# Antibody Fv mutations against a helix-turn-helix protein

The target is a helix-turn-helix domain-containing protein from Pseudomonadota.

Target sequence: MSNDLGALLGSDLLDERQTAEFLNVSPGTLSVWRSTGRYHLPFVKVGRKVRYRRTDLEAWLESRARISGATA

Starting Fv, numbered sequentially along each chain: VH: EVQLVESGGGLVQPGGSLRLSCAASGFTLSLYRIHWVRQAPGKGLEWVAYILRLLDLDDYADSVKGRFTISADTSKNTAYLQMNSLRAEDTAVYYCSRGGKISPYRNGLFYWGQGTLVTVSS VL: DIQMTQSPSSLSASVGDRVTITCRASQAISSLVAWYQQKPGKAPKLLIYAASYLQSGVPSRFSGSGSGTDFTLTISSLQPEDFATYYCQSTRRTYTFGQGTKVEIK

Co-folded model of the target and the binder:
């Protein structure tokens, strides 16, 4: 069996399932965040498919940390 | 040093309520999943709930949904478990635990408190 | 919901024995399994995360393997301090524990 974790860590452009695995959430959670615009989740479209740049996700998490956890 | 200290356990009658606290030090609580895990006397571990304030996420085991509420106060670096409609089967030692930083592979429960006992008995 | 089934429920072994504990997930969870050791009256201690990664400070006689649904914790040469209860746990989205395996002195 291949190491799914290693493959995920090596990818620069993630699909929705891979991004859900990265954050350890359901794909439905990401879909709701994207469709409602909540939290300004960074995504791009490649044709009709939704993709997430790893560097955008990391920057987004850092941005969230300043807003939600800056005092503690 | 990472520390988690649980408090608020005690004796309570069935149908009663109790609030547990998990005071965190040595790290910023909001950046990690904070879990509650319980263990009934002589039994195995049962995951109860988590909260991740960074992403406004929480989740619960089916056995406690609707009765328990997990929350956090980032200014106090403390998580809480509000337990309502308590039943005899909720009798357990309740542990607070911290997950790893968000990553694809560090999803285990890396740090644990020493637990607080909740006894639900008439 | 995912279920984690450990085998055996208990075992007796002698110091120096090789001990193997297995855990089966009711559906594929990739490599997202953690293993814990718990001694009476103490909080659990993380041994292995992501199926095969040894947590800092854990002796090298502990190892983990598996992917998908079938996972194994191995203690290569049992020491007196290893008599404890061991738990597996899914860490993929849900955090379900197995029922535990008690390792007792023979």
């Amino acid at each position: 069996m291949s190491n799914d974790l290693g493959a995920l860590l090596g990818s620069d452009l993630l699909d929705e399932r891979q991004t859900a695995e990265f954050l350890n959430v359901s794909p439905g959670t990401l879909s709701v965040w994207r469709s409602t615009g909540r939290y300004h989740l960074p995504f791009v479209k490649v044709g009709r498919k939704v993709r997430y740049r790893r560097t955008d996700l990391e920057a987004w998490l850092e941005s969230r940390a300043r807003i939600s956890g800056a005092t503690a | 040093e990472v520390q988690l200290v649980e408090s608020g356990g005690g004796l309570v009658q069935p149908g009663g309520s109790l609030r547990l606290s998990c005071a965190a030090s040595g790290f910023t609580l909001s950046l990690y999943r904070i879990h509650w895990v319980r263990q009934a006397p002589g039994k195995g571990l049962e995951w109860v709930a988590y909260i991740l304030r960074l992403l406004d996420l929480d989740d619960y085991a089916d056995s406690v949904k609707g009765r328990f509420t997990i929350s956090a106060d980032t200014s106090k670096n403390t998580a809480y478990l509000q337990m309502n409609s308590l039943r005899a089967e909720d009798t357990a030692v309740y542990y607070c635990s911290r997950g790893g930083k968000i990553s694809p592979y560090r999803n285990g429960l890396f740090y644990w408190g020493q637990g607080t006992l909740v006894t639900v008995s008439s | 919901d995912i279920q984690m089934t450990q085998s055996p429920s208990s075992l007796s072994a002698s110091v120096g024995d090789r001990v193997t504990i297995t855990c089966r997930a009711s559906q594929a969870i990739s490599s997202l399994v953690a293993w814990y050791q718990q001694k009476p009256g103490k909080a659990p201690k993380l041994l292995i995360y992501a199926a095969s990664y040894l947590q800092s400070g854990v002796p090298s006689r502990f190892s983990g393997s598996g992917s998908g649904t079938d996972f194994t914790l191995t203690i290569s040469s049992l020491q007196p301090e290893d008599f404890a209860t061991y738990y597996c746990q899914s860490t993929r989205r849900t955090y379900t524990f197995g029922q535990g395996t008690k390792v007792e002195i023979k």

Every structure and effect here comes from computational prediction, with no binding measured.

## CDR-H3 and the light-chain loops

Step 1, heavy-chain Y105N in CDR-H3, is predicted to boost binding and becomes the running best. The tyrosine lies against target L5 and L9, whereas the asparagine has no lasting contact. Elsewhere, hydrogen bonds appear from the heavy-chain L55 backbone to target Y39 and from light-chain R93 to the target V25 backbone. Light-chain R92 also stops crowding the like-charged target R17. Removing the bulky ring may let the Fv settle more comfortably.

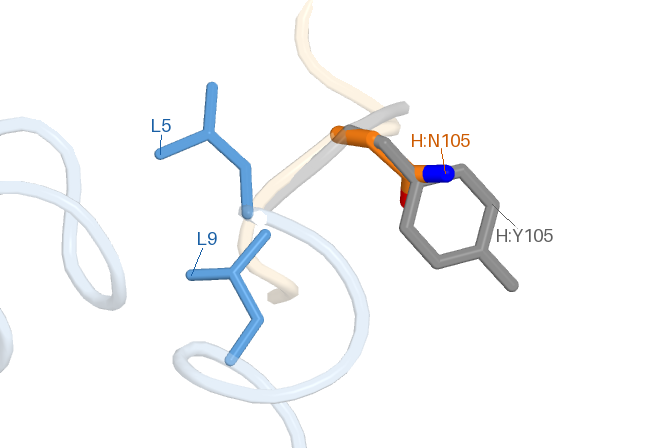
Heavy-chain Y105N beside target L5 and L9, with the old side chain gray, the new one orange and target residues blue. Throughout, dashed lines are the polar contacts of just the one model drawn; the discussion ignores those that don't recur across predictions.

Step 2, light-chain L32N+R93P, leaves predicted binding about level and is not kept. Position 32, in CDR-L1, only grazes target E21 either way. In CDR-L3, proline gives up R93's salt bridge to target E21, hydrogen bonds to N24 and V25, and packing on V25 and S26. Light-chain R92 trades its own salt bridge for packing on target E21 and a hydrogen bond to the A20 backbone, which may partly compensate.

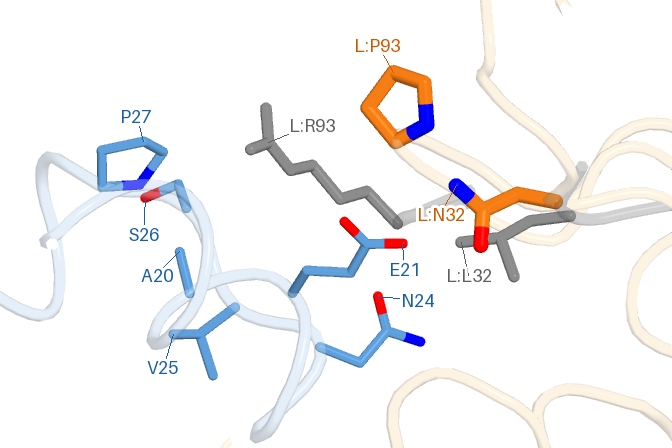
Light-chain L32N+R93P with target E21, N24, V25 and S26.

## CDR-H2 and CDR-L1

In step 3, heavy-chain L54M + light-chain S30Y outperforms the running best in silico and replaces it. Methionine, in CDR-H2, keeps leucine's backbone hydrogen bond to target R64 and its packing on R64 and A65, and its longer, flexible chain also reaches S68. In CDR-L1, tyrosine covers target D4, L5, L8 and E21, where serine had no stable contact. A ring with a hydroxyl suits that mixed greasy and acidic surface, but either mutation could account for the gain.

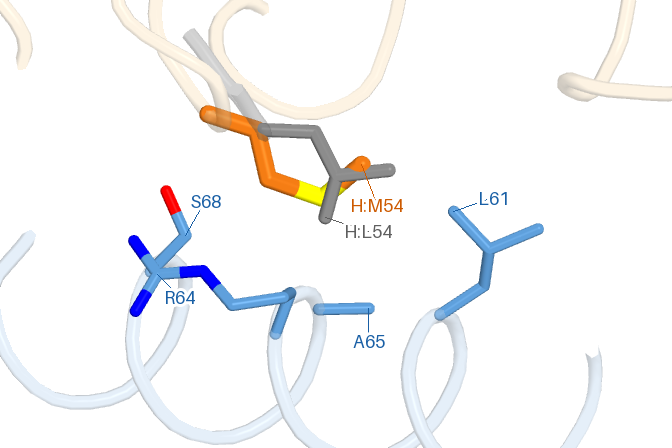
Heavy-chain L54M with target L61, R64, A65 and S68.

Step 4 tries heavy-chain M54E + light-chain Y30L, which is predicted to diminish binding and is dropped. Glutamate forms a salt bridge with target R64 and a hydrogen bond to S68, but loses the backbone bond to R64 and the packing on A65 and S68. Leucine retains only target D4 from the tyrosine's footprint. The new polar contacts may not repay the cost of stripping water from a charge, though the two mutations can't be separated.

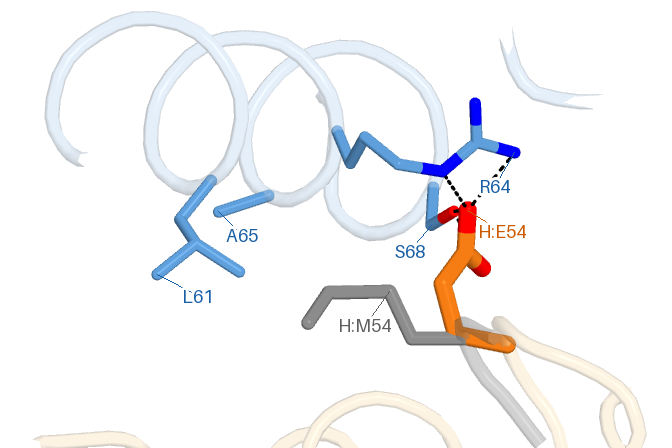
Heavy-chain M54E with target R64, A65 and S68.

With light-chain Y30T+S31H in step 5, predicted binding hardly moves, so the running best stands. Threonine merely brushes target E21, and position 31 swaps a faint contact with target N3 for one with L5. Meanwhile heavy-chain P104 picks up target L8 and light-chain Y53 picks up L5. The tyrosine at 30 seems replaceable, perhaps because other residues can cover the same leucines.

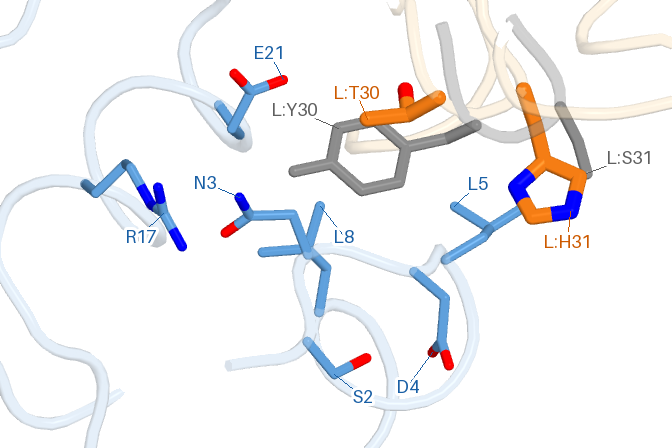
Light-chain Y30T+S31H with target N3, D4, L5, L8 and E21.

## The surface around target F22, L23 and N24

Step 6, heavy-chain I102F in CDR-H3, performs much like the running best in silico and is set aside. Isoleucine rests on target L61, and phenylalanine extends that contact to F22 and L23, while heavy-chain N107 loses target N24. This hydrophobic site apparently has room for a ring without rewarding the extra bulk.

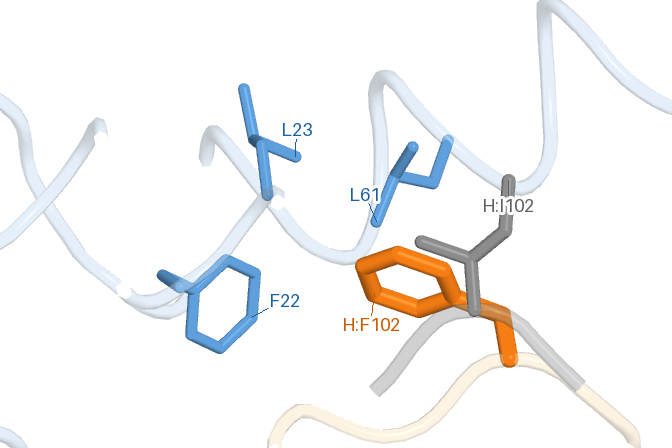
Heavy-chain I102F with target F22, L23 and L61.

Heavy-chain M54L + light-chain R93G, step 7, underperforms badly in silico and is discarded. Leucine packs only on target R64, without the backbone hydrogen bond. Glycine keeps the backbone bond to target N24 but loses the E21 salt bridge and the V25 contacts. Since proline was tolerated at 93 in step 2, losing arginine is an incomplete explanation. Glycine's flexibility or the weaker contact at 54 may contribute.

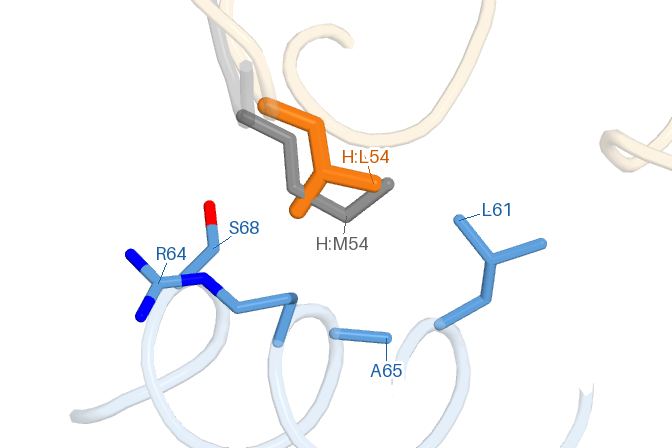
Heavy-chain M54L with target R64, A65 and S68.

Step 8 pairs heavy-chain N107H with light-chain T91L and is predicted to diminish binding sharply, so neither is kept. In CDR-H3, N107 packs against target N24, and histidine holds no contact. In CDR-L3, T91 hydrogen-bonds to the same N24 through its backbone, and leucine only skims it. Larger side chains may disturb the fit around this asparagine, though either mutation could be responsible.

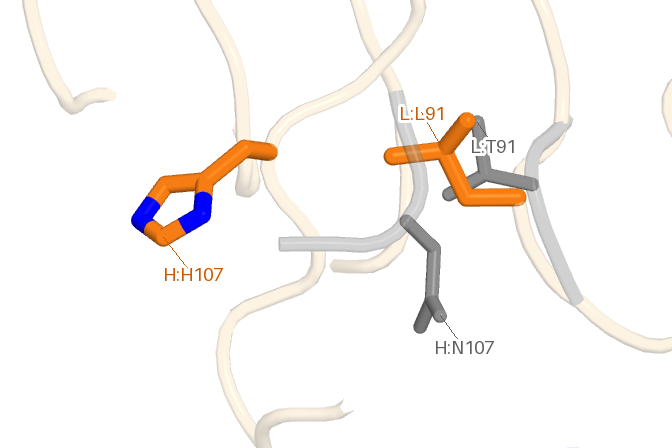
Heavy-chain N107H + light-chain T91L, with the old binder laid onto the new pose and no target residue close enough to draw.

For step 9, heavy-chain N107R + light-chain L32N is predicted to boost binding, and both mutations join the running best. Arginine keeps the packing on target N24 and adds hydrogen bonds to the backbone of E21 and F22. Those residues lie near a helix end, where free carbonyls suit a long, positive donor. Light-chain position 32 touches target L5 before and after, while neighboring S31 gains hydrogen bonds to target D4. The arginine is an appealing explanation, but it isn't tested alone.

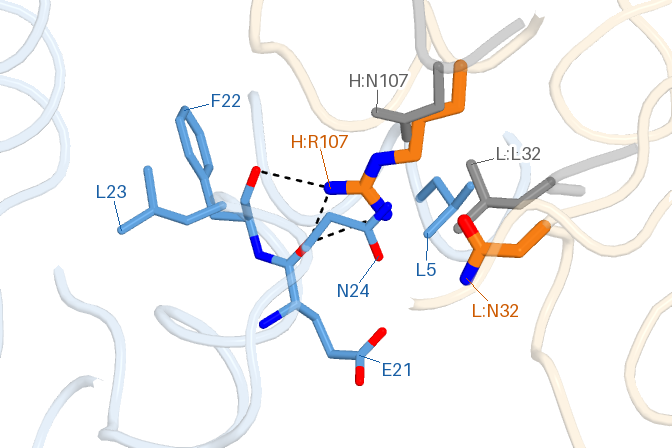
Heavy-chain N107R + light-chain L32N with target L5, E21, F22 and N24.

## The rim near target A65 and N3

Step 10, heavy-chain L31W + light-chain Y53H, makes little difference in silico and is not carried forward. Tryptophan, in CDR-H1, keeps leucine's packing on target A65 and adds a hydrogen bond to its backbone. Histidine, in CDR-L2, loses tyrosine's glancing contacts with target N3 and G6. Heavy-chain M54 also lets go of target S68, and light-chain A50 of N3, so small gains and losses may cancel.

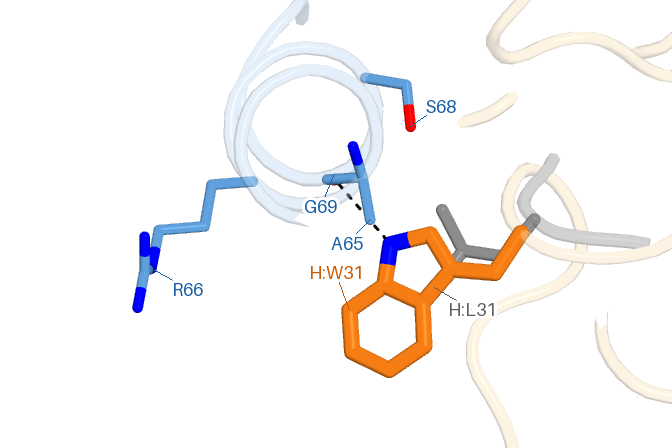
Heavy-chain L31W with target A65, R66, S68 and G69.

## The hydrophobic patch and the target E21–S26 stretch

A large drop in binding is predicted for step 11, heavy-chain P104I+R107S, and the running best stays. P104, in CDR-H3, nestles against target L5, L8, L9 and F22, yet isoleucine makes no stable contact despite being hydrophobic. Serine loses arginine's contacts with target E21, F22 and N24, probably for lack of reach. With both changed at once, their shares of the loss are unclear.

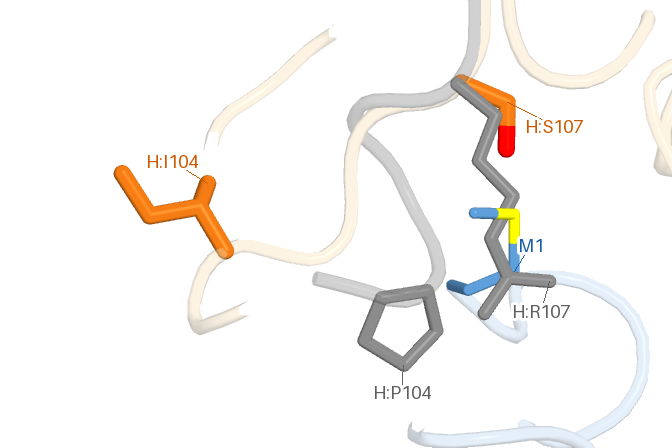
Heavy-chain P104I+R107S, with the old binder laid onto the new pose and target M1 drawn.

Light-chain R92D+R93K, step 12, also underperforms by a wide margin in silico and is dropped. Both arginines form salt bridges with target E21. Aspartate makes no lasting contact, and lysine keeps only the packing on target V25 and S26. Step 2 lost these salt bridges without a net penalty, so the cost here may come from placing a negative charge near E21.

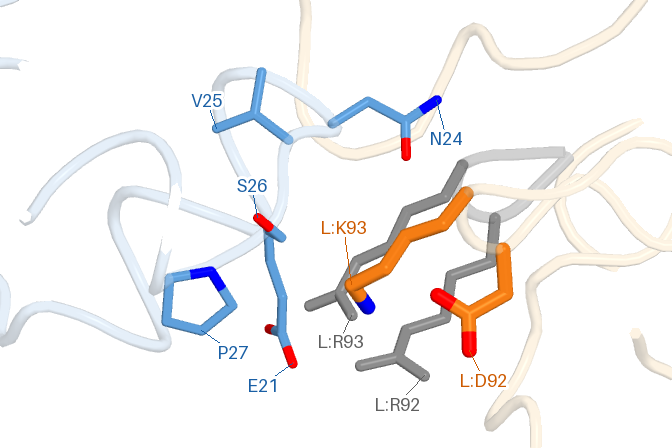
Light-chain R92D+R93K with target E21, N24, V25 and S26.

Step 13, heavy-chain M54L + light-chain R93Y, is predicted to diminish binding and is not kept. Leucine holds target R64 and A65 but misses S68. Tyrosine packs along target N24, V25 and S26 and keeps the backbone bond to N24, while the E21 salt bridge and V25 hydrogen bond disappear. The loss is milder than in step 7, perhaps because more contacts survive at both positions.

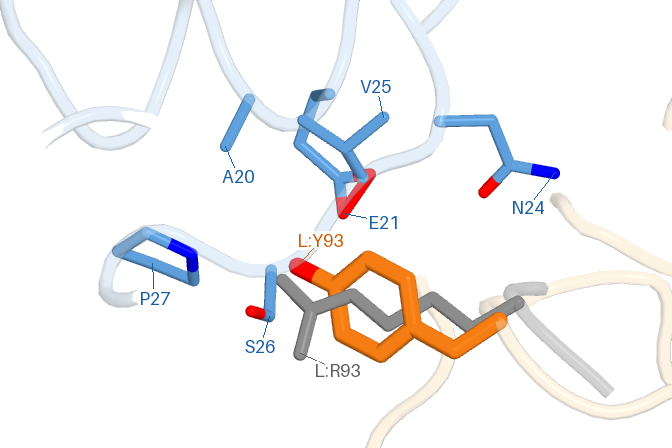
Light-chain R93Y with target E21, N24, V25 and S26.

In step 14, heavy-chain P104Q underperforms severely in silico, leaving the running best in place. Glutamine holds none of proline's contacts with target L5, L8, L9 and F22, and heavy-chain R107 loses its hydrogen bonds to the E21 and F22 backbone. Polarity may hurt, but isoleucine also loses the patch in step 11. Proline's compact ring and fixed backbone probably shape the loop for these contacts.

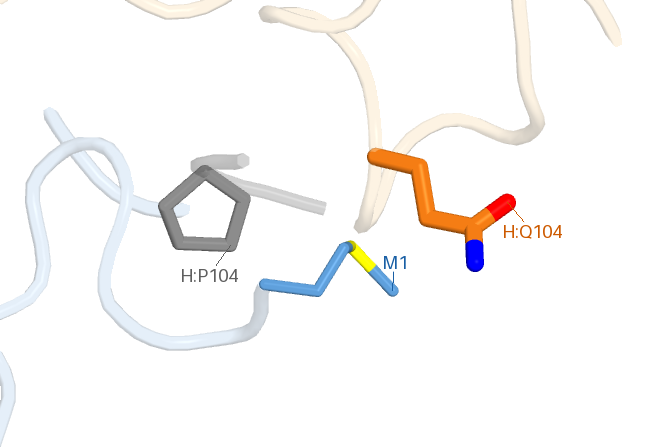
Heavy-chain P104Q, with the old binder laid onto the new pose and target M1 drawn.

Step 15, heavy-chain R33N in CDR-H1, is predicted to diminish binding greatly and is discarded. Arginine hydrogen-bonds to the backbone of target L23 and N24, which the shorter asparagine fails to do. The Fv shifts: heavy-chain L31 moves onto target S68 and G69, and heavy-chain P104 leaves target L5, L8 and L9. R33 therefore seems to help fix the orientation of the whole binder.

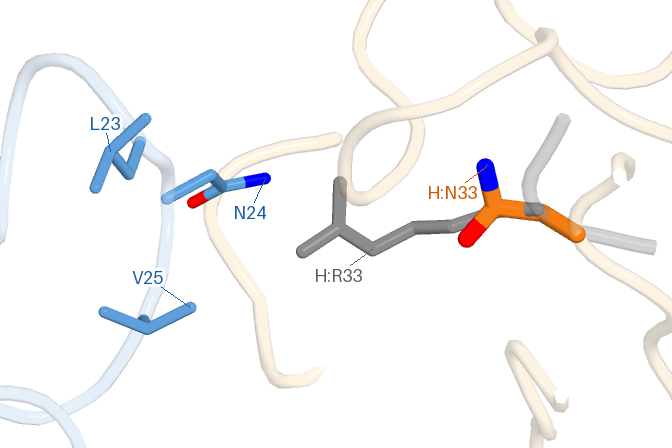
Heavy-chain R33N with target L23, N24 and V25.

## The interface as a whole

The overall best is the step 9 design, carrying heavy-chain L54M+Y105N+N107R and light-chain S30Y+L32N. It far outperforms the starting Fv in silico, and its modelled interface is moderately confident.

Final Fv: VH: EVQLVESGGGLVQPGGSLRLSCAASGFTLSLYRIHWVRQAPGKGLEWVAYILRMLDLDDYADSVKGRFTISADTSKNTAYLQMNSLRAEDTAVYYCSRGGKISPNRRGLFYWGQGTLVTVSS VL: DIQMTQSPSSLSASVGDRVTITCRASQAIYSNVAWYQQKPGKAPKLLIYAASYLQSGVPSRFSGSGSGTDFTLTISSLQPEDFATYYCQSTRRTYTFGQGTKVEIK

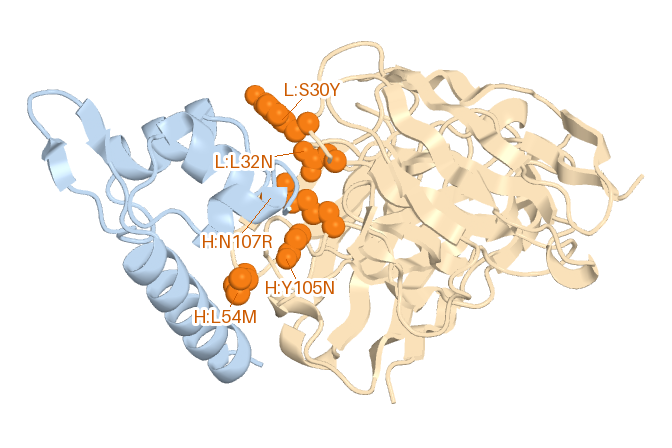
The final complex, with the target pale blue, the binder pale orange and side chains that differ from the start as orange spheres.

The predictions favor a binder that grips the target's E21–N24 backbone with long hydrogen-bond donors and seats a compact, rigid residue on L5, L8, L9 and F22. Heavy-chain R33 and P104 fill these roles and have the clearest support, since each is mutated alone. Heavy-chain R107 adds backbone bonds, while light-chain T91, R93 and Y95 hydrogen-bond to target N24.

Around that core, the favored designs place methionine at heavy-chain 54 along target R64, A65 and S68, and arginines at light-chain 92 and 93 facing E21, although that evidence comes from paired mutations. Heavy-chain L55 covers target W33 and W60, and D56 pairs with R38, but neither is varied. Heavy-chain 102 accepts either hydrophobic residue tried, asparagine is preferred to tyrosine at heavy-chain 105, and heavy-chain 31 and light-chain 30 and 31 look more forgiving.

The predictions argue against shortening heavy-chain R33 or replacing P104. More tentatively, they disfavor an acid near target E21, glycine at light-chain 93, and disturbing the fit around target N24 with histidine or serine at heavy-chain 107 or leucine at light-chain 91.